Student: The target is a bacterial helix-turn-helix transcriptional regulator: MSQVLHIKNMVCPRCITAVKNAFTEQGHDVQDVALGEVVLNQPLSKTSRDTVSETLKKLGFELLEEGRSSLVSKIKTLIIDRIHHNEEERTENFSTYLADQLSHDYSYLSRLFSSVEGITIERFVTRQRVEKVKELLFYDELSLKEIAYRLNYSSPAYLSTQFKKEIGMTPGEFKKLHRPGHHPLDSI

The starting minibinder is: QPVDYRRLAEEIRRIARNPDEQERRRELARFLRENPEVRRRFPGMEALIRSLGLRGFLNYIGRWLRRR

Tutor: Every structure and outcome here is a computed prediction, not a laboratory measurement.

Student: With lysine in place of the binder's Arg41, is binding up, down or flat?

Tutor: Flat, by prediction. Arginine grazes the target's Ile188, and lysine rests against it to no clear benefit. The starting design remains the template, the best so far, on which each mutant is built.

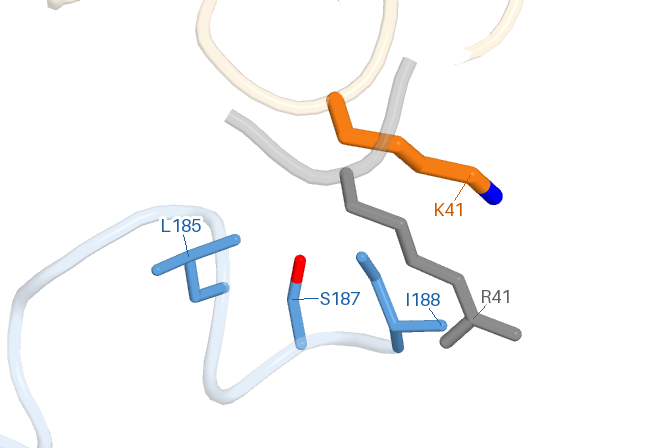
Lysine (orange) in place of Arg41 (gray), with the target's Leu185, Ser187 and Ile188 (blue). Here and below, any dashes link polar atoms that lie close in one sampled model; some don't hold up in repeat predictions, and the text doesn't count them.

Student: Which binds more tightly, the template or a mutant with glutamine in place of Pro19?

Tutor: The template is predicted to. This loop proline lightly touches the target's Thr77 and Ile80, and the mutant cannot be placed reliably. Proline's rigidity may help shape the loop.

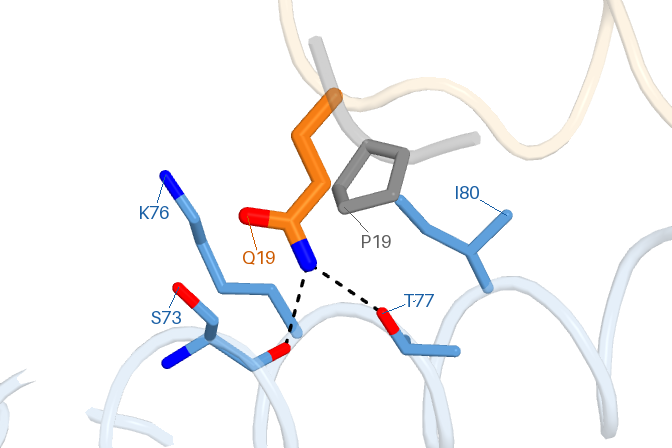
Glutamine in place of Pro19, near the target's Lys76, Thr77 and Ile80.

Student: Suppose arginine stands in place of Leu52. Is the binder poorer?

Tutor: Yes, predicted poorer. Leucine, in helix 4, lies against the target's Phe138, while the mutant has no dependable pose. A charged side chain probably suits that hydrophobic spot badly.

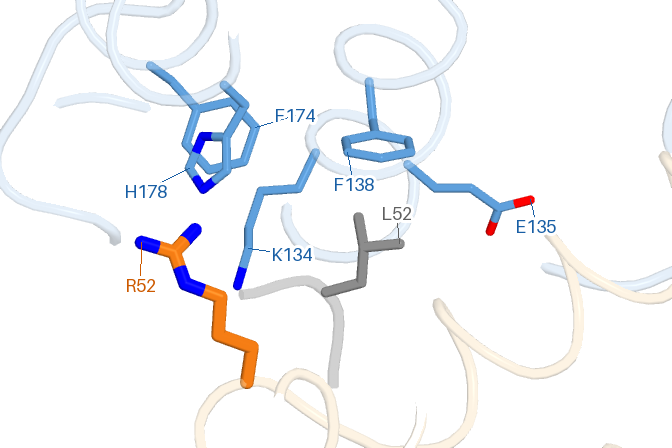
Arginine in place of Leu52, overlaid on the template's pose, near the target's Phe138, Phe174 and His178.

Student: Which way, if any, does binding move with tryptophan in place of Arg41 and lysine in place of Gly56?

Tutor: Downward, in the prediction. The original residues skim the target's Ile188 and Glu135 respectively, and the mutant's placement is uncertain. Either new side chain might crowd the interface.

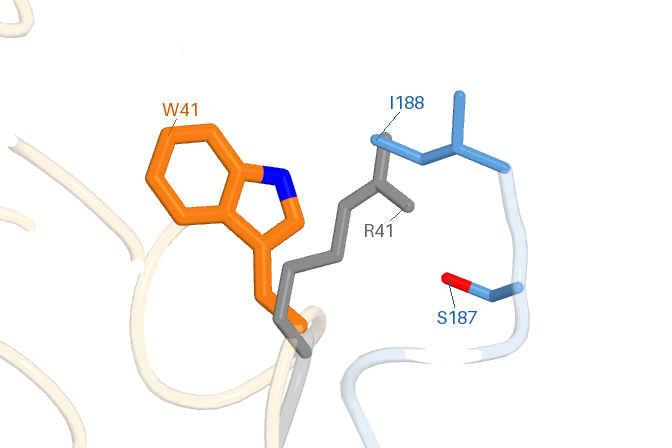
Tryptophan in place of Arg41, overlaid on the template's pose, near the target's Ser187 and Ile188.

Student: Alanine in place of Ser51, with glutamine in place of Arg55: up, down or flat?

Tutor: Predicted flat. Alanine keeps a backbone hydrogen bond to the target's Lys134 and still touches its His178, but loses serine's hydrogen bond to that histidine. Glutamine keeps contact with the target's His84 and gives up Ile80.

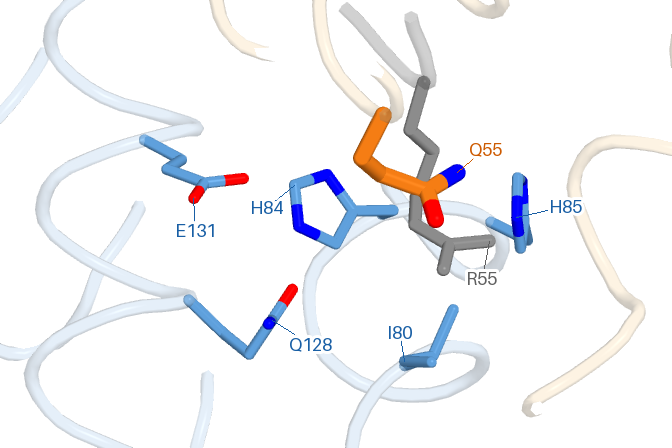
Glutamine in place of Arg55, near the target's Ile80, His84 and Glu131.

Student: How does a mutant with aspartate in place of Gln22 and glutamine in place of Arg68 compare with the template?

Tutor: Their predicted binding looks equivalent. The binder's Gln22 leans on the target's Asp32, and its Arg68 brushes the target's Ile188. The mutant's pose is unreliable, so contacts cannot explain the tie.

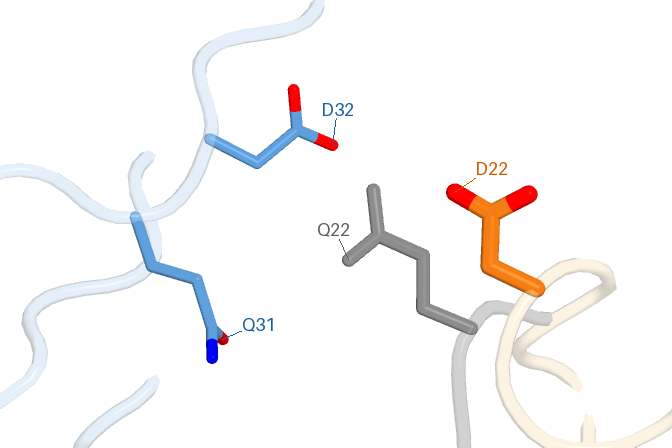
Aspartate in place of Gln22, beside the target's Gln31 and Asp32.

Student: Would tryptophan in place of Arg13 and valine in place of Arg41 make a poorer binder?

Tutor: No, it is predicted to be about as good. Tryptophan makes fuller contact with the target's His85, while valine loses a faint touch on its Ile188. Both may matter little, or they may cancel.

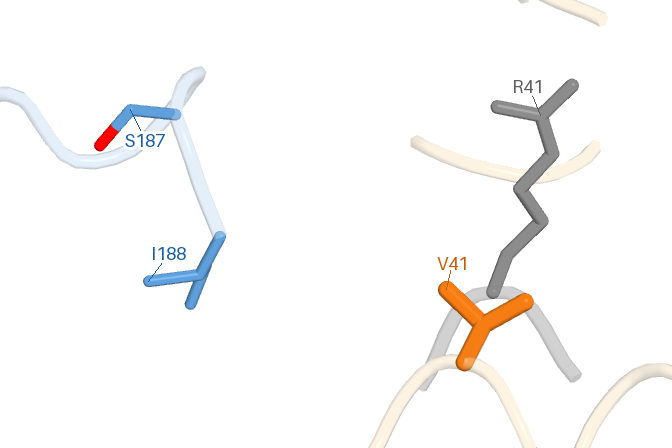
Valine in place of Arg41, with the target's Ser187 and Ile188.

Student: In what direction, if any, does glutamine in place of Arg55 move binding on its own?

Tutor: Upward, by prediction, and this becomes the template. This helix 5 position again keeps the target's His84 and releases Ile80, while the binder's Pro19 again settles against the target's Lys76. A shorter, neutral side chain may fit better here. Since the earlier pair comes out level, alanine at 51 seems to cancel the gain, perhaps through its missing hydrogen bond.

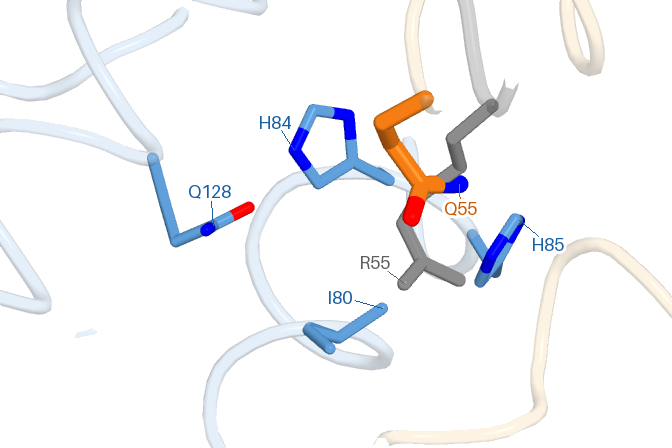
Glutamine in place of Arg55, near the target's Ile80, His84 and His85.

Student: Up, down or flat with methionine in place of Glu23 and valine in place of Gly56?

Tutor: Predicted up, and both mutations join the template. Position 23 merely trades a faint contact with the target's Val4 for one with Ser2. In helix 5, glycine hardly reaches the target's Glu135, whereas valine sits against both Lys134 and Glu135. The binder's Leu52 also gains the target's His178, though its Ser51 and Tyr60 each lose a contact. Valine plausibly fills a gap, but neither mutation is tested alone.

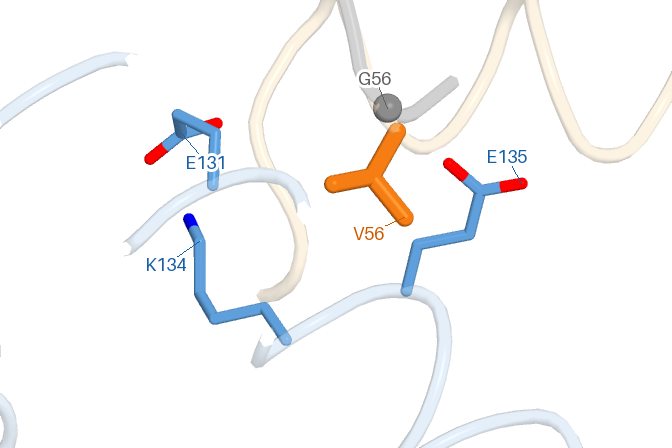
Valine in place of Gly56, beside the target's Glu131, Lys134 and Glu135.

Student: Which binds more tightly, this template or a mutant with proline in place of Leu52 and glutamine in place of Asn59?

Tutor: The template, by a wide predicted margin. Leucine nestles among the target's Phe138, Phe174 and His178, and asparagine hydrogen-bonds to its His84 and Glu135. No trustworthy pose emerges for the mutant. Proline may distort helix 4 and glutamine may be too long, but their effects cannot be separated.

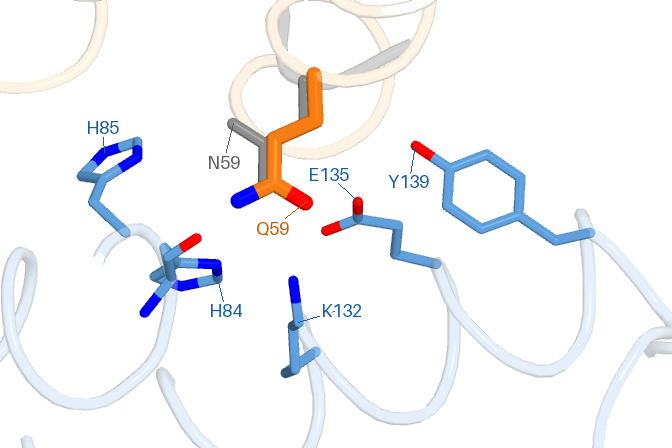
Glutamine in place of Asn59, overlaid on the template's pose, near the target's His84 and Glu135.

Student: Suppose we have serine in place of Arg17 and asparagine in place of Val56. Is the binder poorer?

Tutor: Yes, far poorer in the prediction. Serine, in helix 1, loses arginine's salt bridge to the target's Asp81 and most of its contact with His85. Asparagine hydrogen-bonds to the backbone of the target's Glu131 and keeps Glu135, but leaves Lys134. Either loss could contribute.

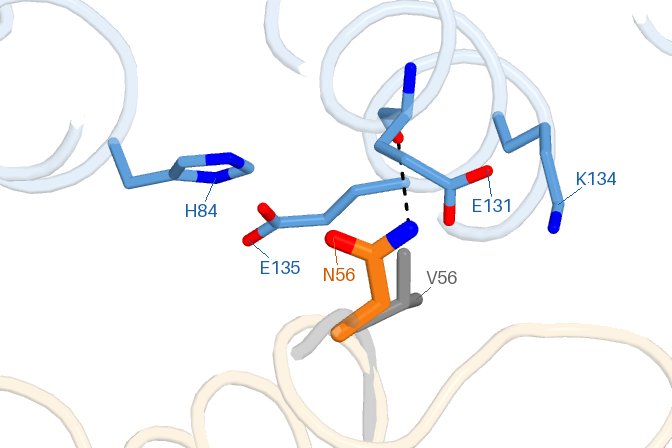
Asparagine in place of Val56, beside the target's Glu131, Lys134 and Glu135.

Student: Where, if anywhere, does leucine in place of Ala16 move binding?

Tutor: Steeply downward, as modelled. Alanine, in helix 1, just reaches the target's Ile80 and His85, and the mutant finds no convincing placement. There may be no room for a larger side chain.

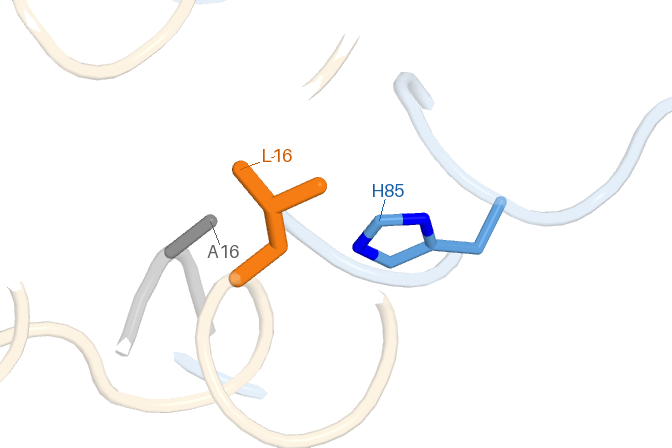
Leucine in place of Ala16, near the target's His85.

Student: Is binding up, down or flat with serine in place of Asp20?

Tutor: Up, by prediction, making this the template. The loop aspartate sits near the target's Glu37, negative against negative. Serine hydrogen-bonds to that glutamate, as the binder's Gln22 now does too. Replacing repulsion with hydrogen bonds probably explains the gain.

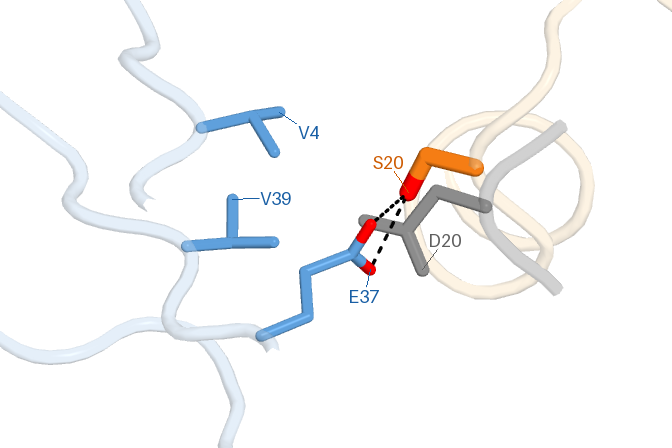
Serine in place of Asp20, near the target's Val4, Glu37 and Val39.

Student: Compare the template with a mutant carrying valine in place of Arg13 and glycine in place of Arg26. Which binds more tightly?

Tutor: Neither, according to the predictions. Position 13 has no lasting target contact in either. Glycine, in helix 2, gives up hydrogen bonds to the target's Ser2, Gln31 and Asn41, which suggests they add little.

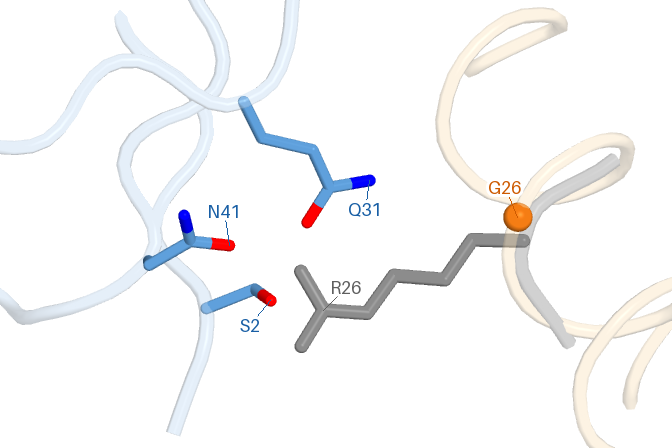
Glycine in place of Arg26, with the target's Ser2, Gln31 and Asn41.

Student: Would histidine in place of Phe42 weaken binding?

Tutor: No, it is expected to stay about the same. The loop phenylalanine has no consistent target partner. Histidine reaches the target's Leu185, as does the binder's Trp64, without evident benefit.

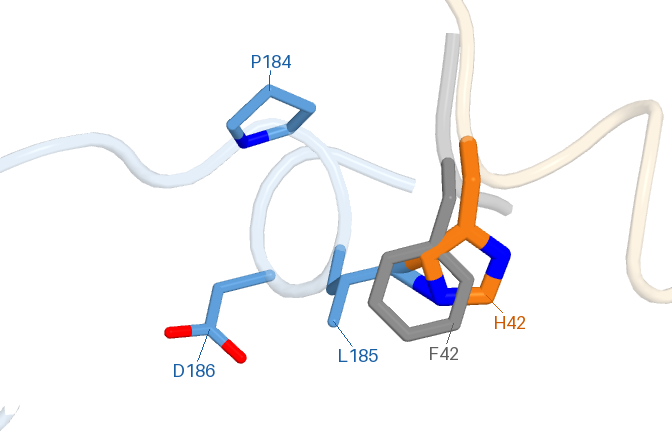
Histidine in place of Phe42, near the target's Pro184, Leu185 and Asp186.

Student: Which way, if any, does phenylalanine in place of Arg63 shift binding?

Tutor: Downward, as computed. Both side chains lie against the target's Tyr139 from helix 5, but only arginine forms a salt bridge with its Glu141. That lost charge pair is the likely cost.

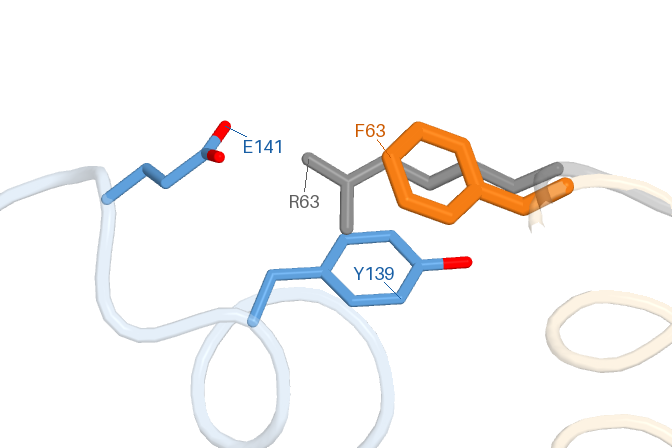
Phenylalanine in place of Arg63, beside the target's Tyr139 and Glu141.

Student: Glutamate in place of Gln22: up, down or flat?

Tutor: Predicted flat. Glutamine hydrogen-bonds to the target's Glu37 and Val33 backbone. Glutamate bonds to the target's Gln31 instead and brings a like charge near Asp32. A new hydrogen bond from the binder's Arg13 to the target's His85 backbone may help compensate.

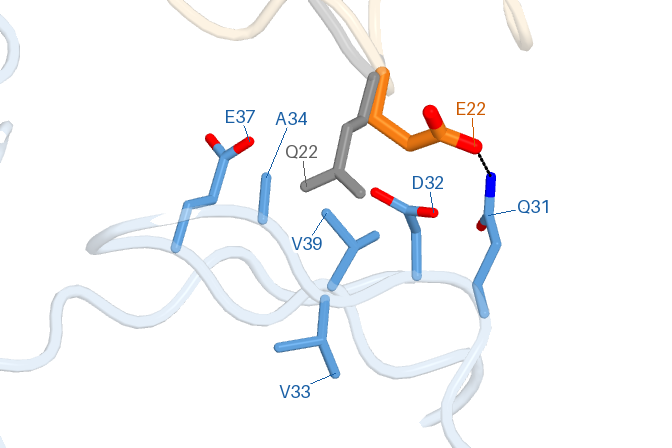
Glutamate in place of Gln22, near the target's Gln31, Asp32 and Glu37.

Student: Which design is best overall?

Tutor: The one with serine in place of Asp20, methionine in place of Glu23, glutamine in place of Arg55 and valine in place of Gly56. It is predicted to bind far better than the start, with a confidently modelled interface.

Its sequence is: QPVDYRRLAEEIRRIARNPSEQMRRRELARFLRENPEVRRRFPGMEALIRSLGLQVFLNYIGRWLRRR

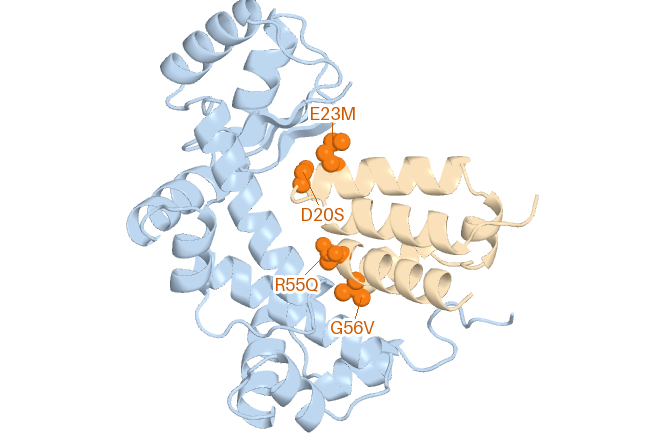
The final complex, with the target pale blue, the binder pale orange and side chains that differ from the start as orange spheres.

Student: What does this target want from a binder?

Tutor: The predictions favor a hydrophobic leucine at 52 against the target's Phe138 and Phe174, and arginine at 63 opposite its Glu141. They also favor a small residue at 16, proline at 19, a neutral hydrogen-bond donor at 20, and glutamine over arginine at 55. Support for the binder's Arg17, Met23, Ser51, Val56 and Asn59 is less direct, since it comes from paired mutations.

Binder positions 13, 22, 26, 41 and 42 tolerate at least some change. The predictions argue against bulk at 16, an acid beside the target's Glu37, a positive charge or probably proline at 52, and losing the salt bridge at 63.